Engineer: The target is an iron dependent repressor from Eubacteriales, possibly just one domain of it: MANRIALTAANIRYLLALKTLEKEGAGTRSVDIASSLGLSKPSVHNMMNTFTEMGLVSKNAYGAAFLTELGNETANRYVRYYDSVEGLLKGSFPGAGDVGSATCYLLAEMPEASLEALCRRTEAGKAE

The starting binder is a nanobody, numbered sequentially along its chain: QVQLVESGGGLVQPGGSLRLSCAASGISLYHSLVGWYRQAPGKQRELVARSPIYGPPEYADSVKGRFTISRDNDKSTVYLQMNSLKPEDTAVYYCNIRYISRETGRSEDSWGQGTQVTVSS

Backbone model:
């Protein structure tokens, strides 16, 4: 249903980047989003429209954008997934350099249940 | 737990060069916002260089063409190459990284303790 949203690699990349920019209680204006992310204004516009349609982003009474409760929950799940998959790729392909793009593609293609299982195994190993 | 260790500051003559480093542990830089700030005595801290998450870096007008921010995401290290240094560049330089904290579920800023850069004849 609408509780689990299918995300593309670009959606994941931008959602995590938008989460990084969040400010408590204030939201972020579109011009500040564009400059901080290093994206064009049209790209930010398209990104925000997509996230609004998915229920991940909303605007406050002053027009500043913020992550909704669903947006925050989704971003926090995907940062966990990102860290686990990035670690796996770095360990499996030493010397490959920056694997961030590949990580986001893997996150988009794998079932979320599989990502969750991977994270639980990885976190259990680290807690030891 | 995120820790930032700055290095590379020092005393240099006008026209000289320095390279600042900021080694970050405990985070991936891929989706982090990184920057260098400076604070001269009696002045407010000001942005020097910022590497947005995507796209090219931004610089304060006073350092454009002389300073270059870069990052090595594989080594989780941020750099500031400072060339053609002037006495006006004398300040404490701080590394800042904004990242998503898995412990709190919120975005947080981490700051280094600062490294002194002094440019004098």
């Amino acid at each position: 249903m609408a509780n689990r949203i299918a995300l593309t690699a670009a959606n994941i990349r931008y959602l995590l980047a938008l989460k990084t920019l969040e400010k408590e209680g204030a939201g972020t204006r579109s011009v500040d989003i564009a400059s901080s992310l290093g994206l064009s204004k049209p790209s930010v516009h398209n990104m925000m429209n997509t996230f609004t349609e998915m229920g991940l982003v909303s605007k406050n009474a002053y027009g500043a954008a913020f992550l909704t409760e669903l947006g925050n929950e989704t971003a926090n799940r995907y940062v966990r997934y990102y860290d686990s998959v990035e670690g796996l790729l770095k360990g499996s392909f030493p010397g490959a350099g920056d694997v961030g793009s590949a990580t986001c593609y893997l996150l988009a293609e794998m079932p979320e249940a599989s990502l969750e299982a991977l994270c639980r195994r990885t976190e259990a190993g680290k807690a030891e | 737990q995120v820790q930032l260790v700055e290095s590379g500051g020092g005393l240099v003559q006008p026209g000289g060069s320095l390279r600042l480093s900021c080694a970050a542990s405990g985070i991936s830089l891929y989706h982090s916002l990184v920057g260098w700030y400076r604070q001269a005595p009696g002045k407010q801290r000001e942005l020097v260089a910022r590497s947005p998450i995507y796209g090219p870096p931004e610089y304060a007008d006073s350092v454009k063409g002389r300073f270059t921010i870069s990052r090595d995401n594989d080594k989780s290290t941020v750099y500031l190459q400072m060339n053609s240094l002037k006495p006006e560049d004398t300040a404490v330089y701080y590394c800042n990284i904004r990242y998503i904290s898995r412990e709190t579920g919120r975005s947080e800023d981490s700051w280094g303790q600062g490294t002194q850069v002094t440019v004098s004849s």

Where does it sit?

Analyst: On a mostly helical surface. CDR1 lies against target R13, L16 and Y82, CDR2 reaches the helix end and loop around target S36 to G38, and CDR3 covers target K19, T20 and V79. All structures and outcomes here come from computation, not experiment.

Engineer: The opening trial pairs H31F with V34A in CDR1. H31 rests on target L16 and Y82, with a backbone hydrogen bond to T20, while V34 has no steady contact. What happens?

Analyst: The modelled interface improves, and this becomes the incumbent. F31 keeps those contacts and adds target R13. A more hydrophobic ring plausibly suits this patch, though the edits share the credit.

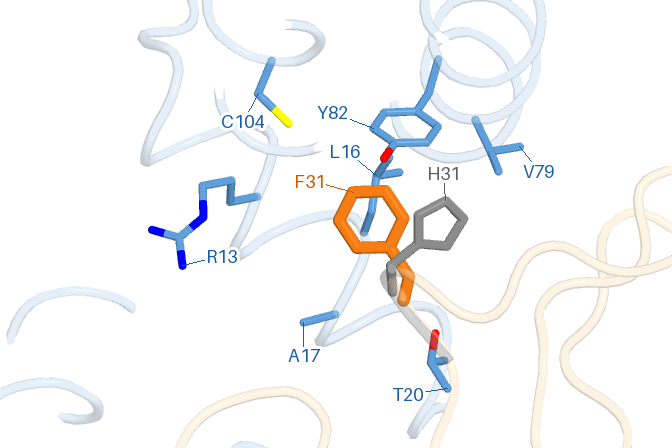
H31F beside target R13, L16 and Y82, with the old side chain gray, the new one orange and target residues blue. These views use one predicted model apiece and draw its polar contacts as dashes; a bond that most other predictions lack is treated as absent in the text.

Engineer: What about F31Q with Y99K? F31 sits among target R13, L16 and Y82, and Y99 in CDR3 only grazes T20.

Analyst: The pair scores far below the incumbent, and no reliable pose emerges. Putting a polar amide on a hydrophobic patch may be costly, but the lysine could also be responsible.

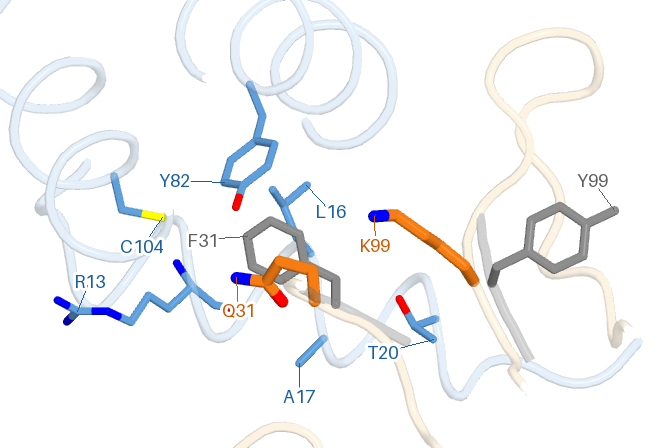
F31Q and Y99K, with target R13, L16, T20 and Y82.

Engineer: R102Y replaces a CDR3 arginine that forms a salt bridge with target D83.

Analyst: Predicted binding is weaker. The tyrosine leans on target V79, which apparently does not repay the lost charge pairing.

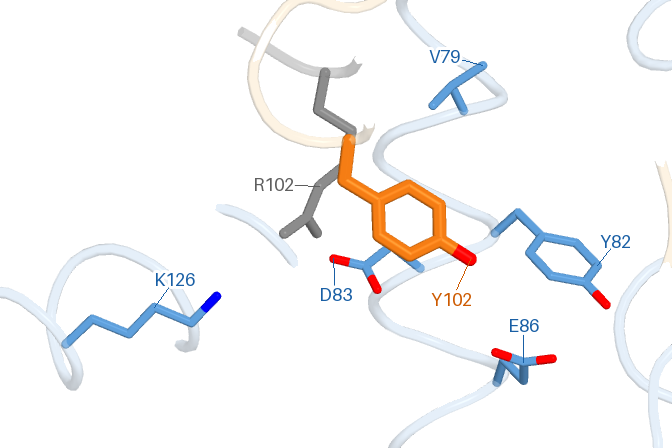
R102Y near target V79 and D83.

Engineer: And I100T? That CDR3 isoleucine nestles against target L16, K19, T20 and V79.

Analyst: It is predicted to be harmful. Threonine keeps K19 and hydrogen-bonds to T20 but loses L16 and V79. Hydrophobic coverage seems to be worth more here than a polar bond.

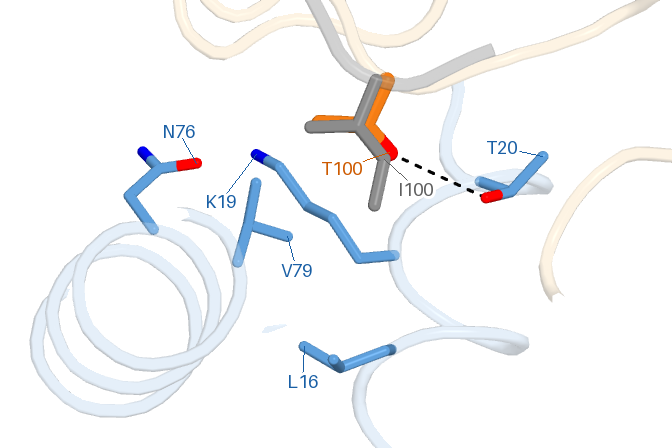
I100T among target L16, K19, T20 and V79.

Engineer: Take S28R with S32L, both in CDR1. In the incumbent, S28 only brushes target Y82, D83 and E86, and S32 brushes T20.

Analyst: The modelled interface deteriorates. R28 gains a salt bridge with target E86 and L32 stays marginal, while binder Y30 loses target G100 and S101, and binder I100 loses L16. The larger side chains may unsettle their neighbours, but neither can be singled out.

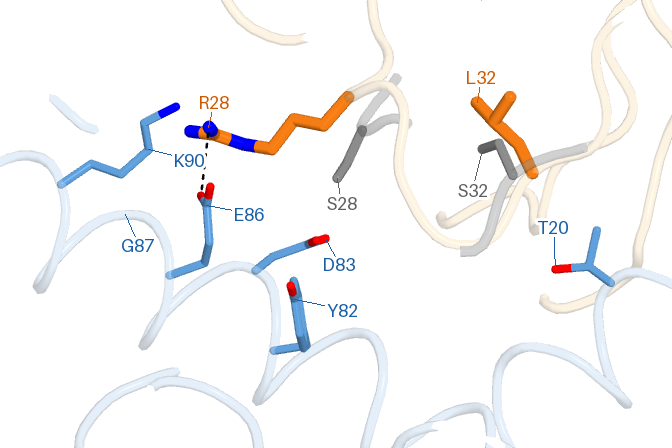
S28R and S32L, with target T20, Y82, D83 and E86.

Engineer: How does R102G fare, removing the side chain that pairs with target D83?

Analyst: It scores below the incumbent. Glycine hardly reaches D83. Since tyrosine also falls short, the positive charge is probably what matters.

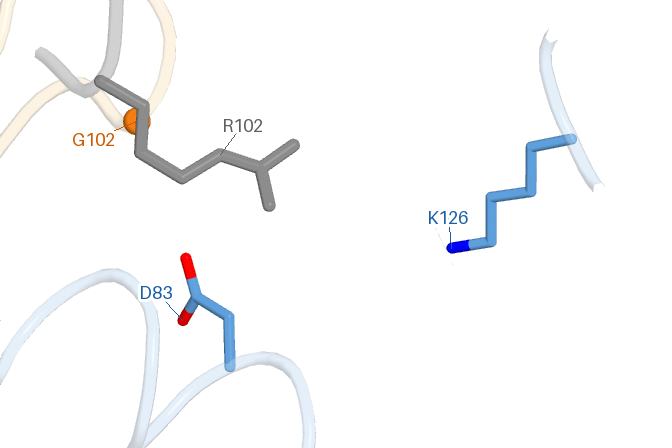
R102G near target D83.

Engineer: In CDR2, Y54F removes a hydroxyl. Y54 lies on target R13 and Y14, hydrogen-bonds to the R13 backbone, and pairs its own backbone with L37 and G38.

Analyst: Predicted binding is stronger, so Y54F is carried forward. The bond to R13 goes, but the ring adds target A17 and L37, and the backbone now pairs with S36 and G38. Without the hydroxyl, the ring may settle better among nonpolar neighbours. Binder S28 also picks up a hydrogen bond to target E86.

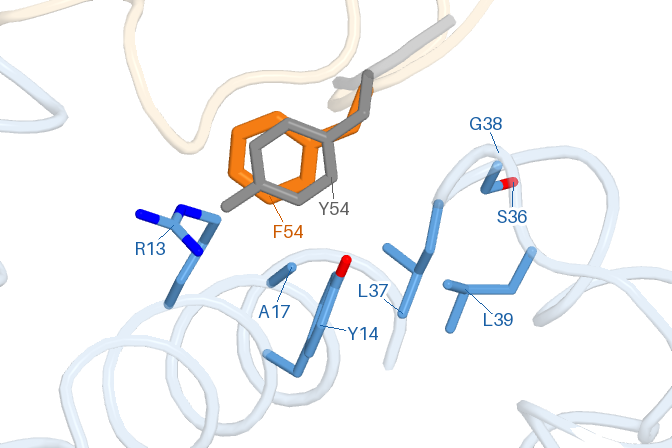
Y54F among target R13, Y14, A17 and L37.

Engineer: Next door is G55, in faint contact with target G38. What does G55F do?

Analyst: It is predicted to be deleterious. The ring only skims target L37 to L39. Binder F54 trades its backbone bonds to S36 and G38 for one to L37, and binder I53 loses target L21. The turn may need glycine's small size or flexibility.

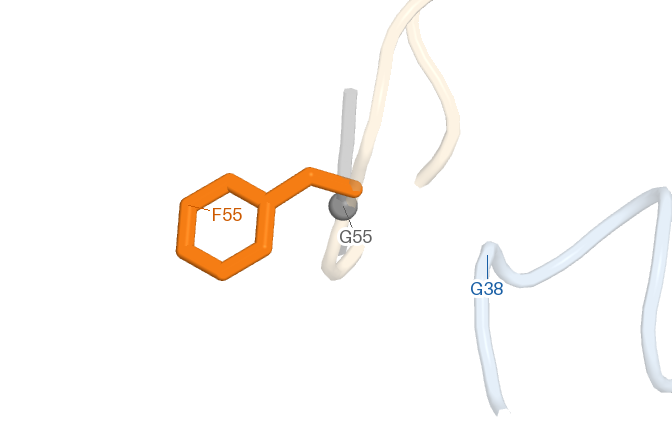
G55F beside target G38.

Engineer: G105L changes another glycine, in CDR3, whose backbone hydrogen-bonds to target K19 and N76.

Analyst: That is predicted to be neutral, and the incumbent stays. Leucine keeps the K19 bond and rests against N76 instead of bonding to it, seemingly an even trade.

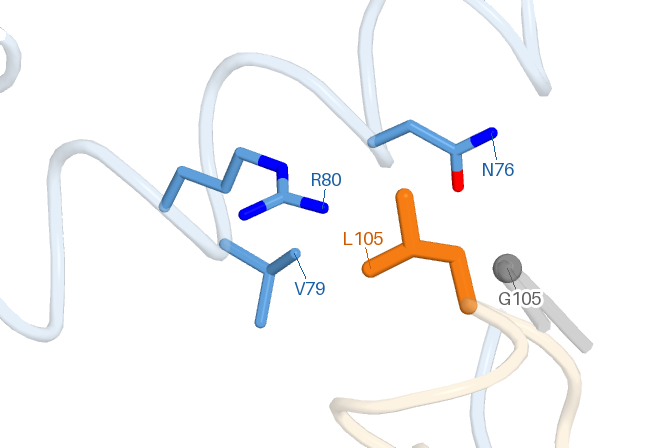
G105L near target N76, V79 and R80.

Engineer: What of I100E, at the isoleucine covering target L16, K19, T20 and V79?

Analyst: Predicted binding is much weaker, with no dependable pose. Despite the nearby lysine, burying a carboxylate against leucine and valine is probably expensive. That fits the milder loss with threonine.

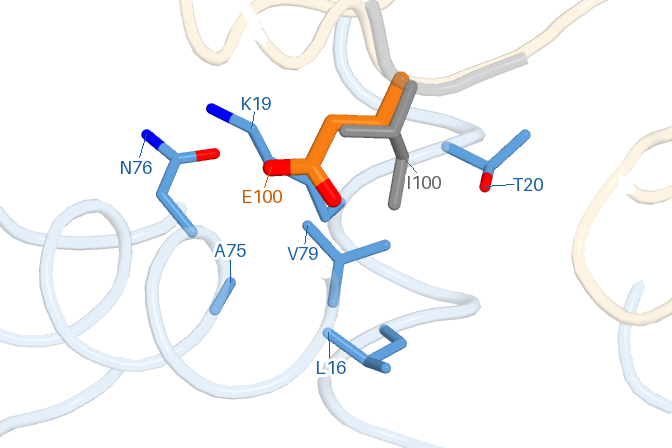
I100E laid onto the earlier design's pose, among target L16, K19, T20 and V79.

Engineer: G55I puts a branched side chain on the glycine that just reaches target G38.

Analyst: The modelled interface deteriorates sharply. Isoleucine does contact target L37 and G38, but binder I53 and F54 lose their backbone bonds to S36. As with phenylalanine, bulk here seems to disturb the turn, and branching near the backbone may add strain.

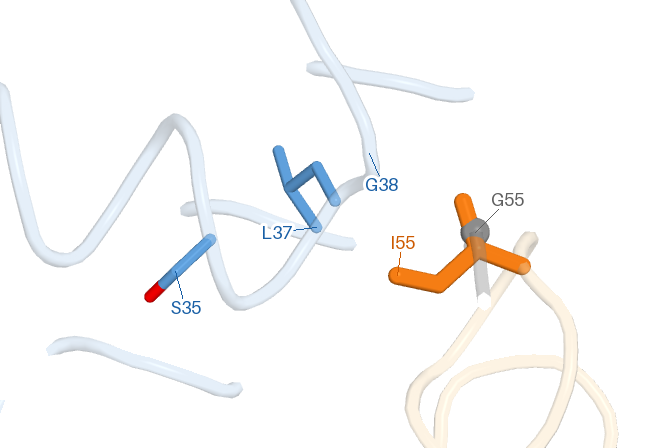
G55I beside target S35, L37 and G38.

Engineer: Now Y30L in CDR1. The tyrosine lies against target Y82 and G100, and hydrogen-bonds to R13 and the S101 backbone.

Analyst: It scores below the incumbent. Leucine retains only Y82, presumably because it lacks tyrosine's reach and hydroxyl.

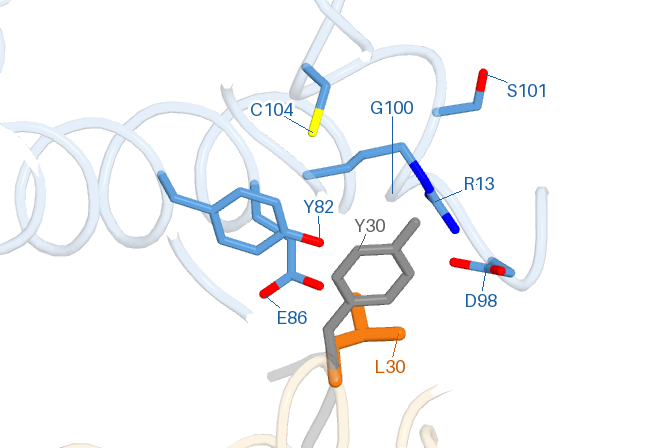
Y30L with target R13, Y82, G100 and S101.

Engineer: And F31L? In the incumbent, that ring touches target R13, L16, Y82 and C104, with the backbone bonded to T20.

Analyst: It is predicted to be very harmful. Leucine holds R13, L16 and T20 but loses Y82 and C104. Hydrophobicity alone appears insufficient, and the pocket seems to need a broad ring.

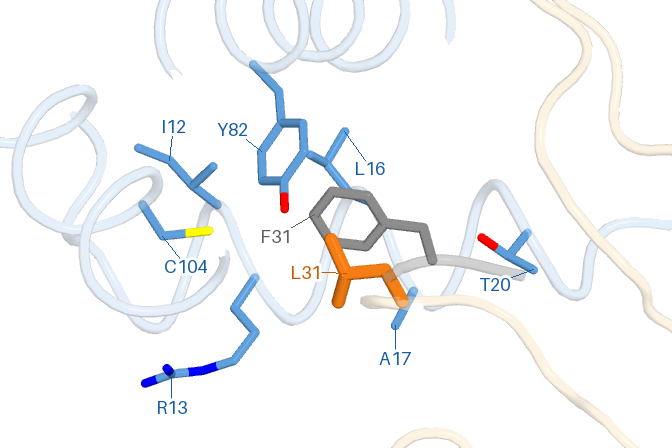
F31L among target R13, L16, Y82 and C104.

Engineer: P52I alters the CDR2 proline resting on target S36.

Analyst: Predicted binding is weaker. Isoleucine keeps S36 and adds L37, yet binder F54 loses its backbone bond to S36. Proline's rigidity may hold the loop in register.

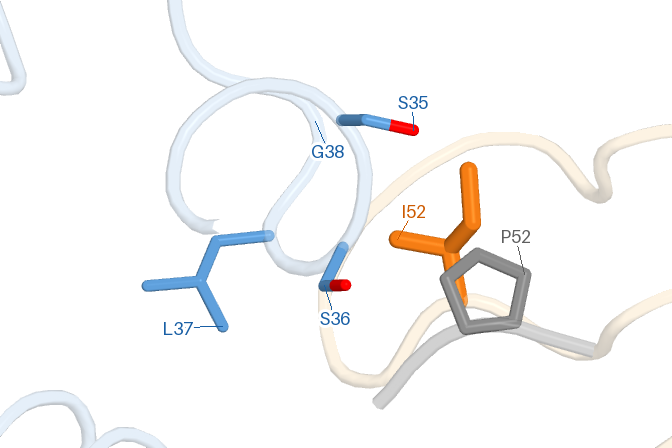
P52I beside target S36 and L37.

Engineer: What about S28L, where the serine now hydrogen-bonds to target E86?

Analyst: It is predicted to be beneficial and joins the incumbent. Leucine gives up that bond and lies against target Y82, while binder R102 gains a salt bridge with E86. Covering the aromatic ring, and perhaps freeing E86 for the arginine, could explain the gain.

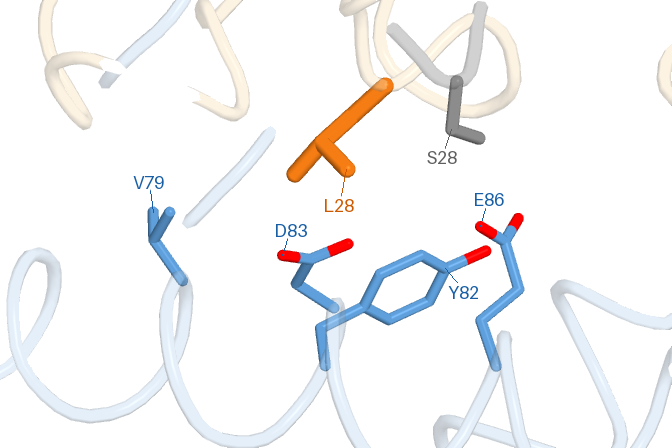
S28L near target Y82, D83 and E86.

Engineer: Which design comes out best overall?

Analyst: The one carrying S28L, H31F, V34A and Y54F. It scores far above the start, with a confidently predicted interface: QVQLVESGGGLVQPGGSLRLSCAASGILLYFSLAGWYRQAPGKQRELVARSPIFGPPEYADSVKGRFTISRDNDKSTVYLQMNSLKPEDTAVYYCNIRYISRETGRSEDSWGQGTQVTVSS

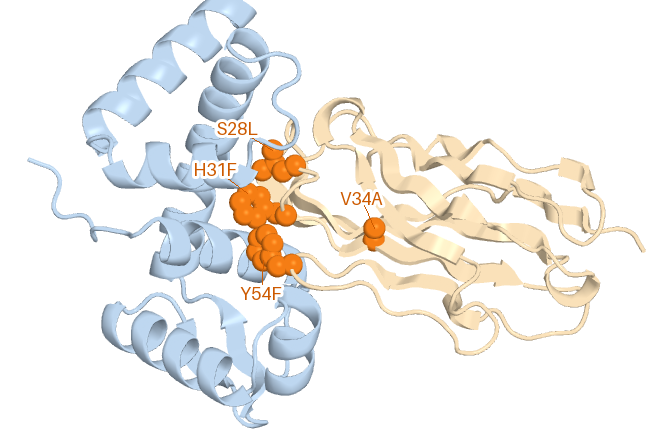
The final complex, with the target pale blue, the binder pale orange and side chains that differ from the start as orange spheres.

Engineer: So what does this target want from a binder?

Analyst: The predictions favor hydrophobic coverage of its helices, with selected polar anchors. In CDR1, that means leucine at 28, tyrosine at 30 and phenylalanine at 31, gathered around target Y82. In CDR2, they favor phenylalanine at 54 against target R13 and Y14, with binder P52 and G55 apparently preserving the backbone pairing to target S36 and G38. In CDR3, they favor isoleucine at 100 over target L16 and V79, and arginine at 102 facing D83 and E86. Position 105 tolerates leucine without gain.

They disfavor polar or charged side chains at 100, leucine in place of the rings at 30 and 31, loss of the charge at 102, isoleucine at 52 and bulk at 55. A new contact is a poor predicted trade when it costs CDR2 its backbone pairing with target S36.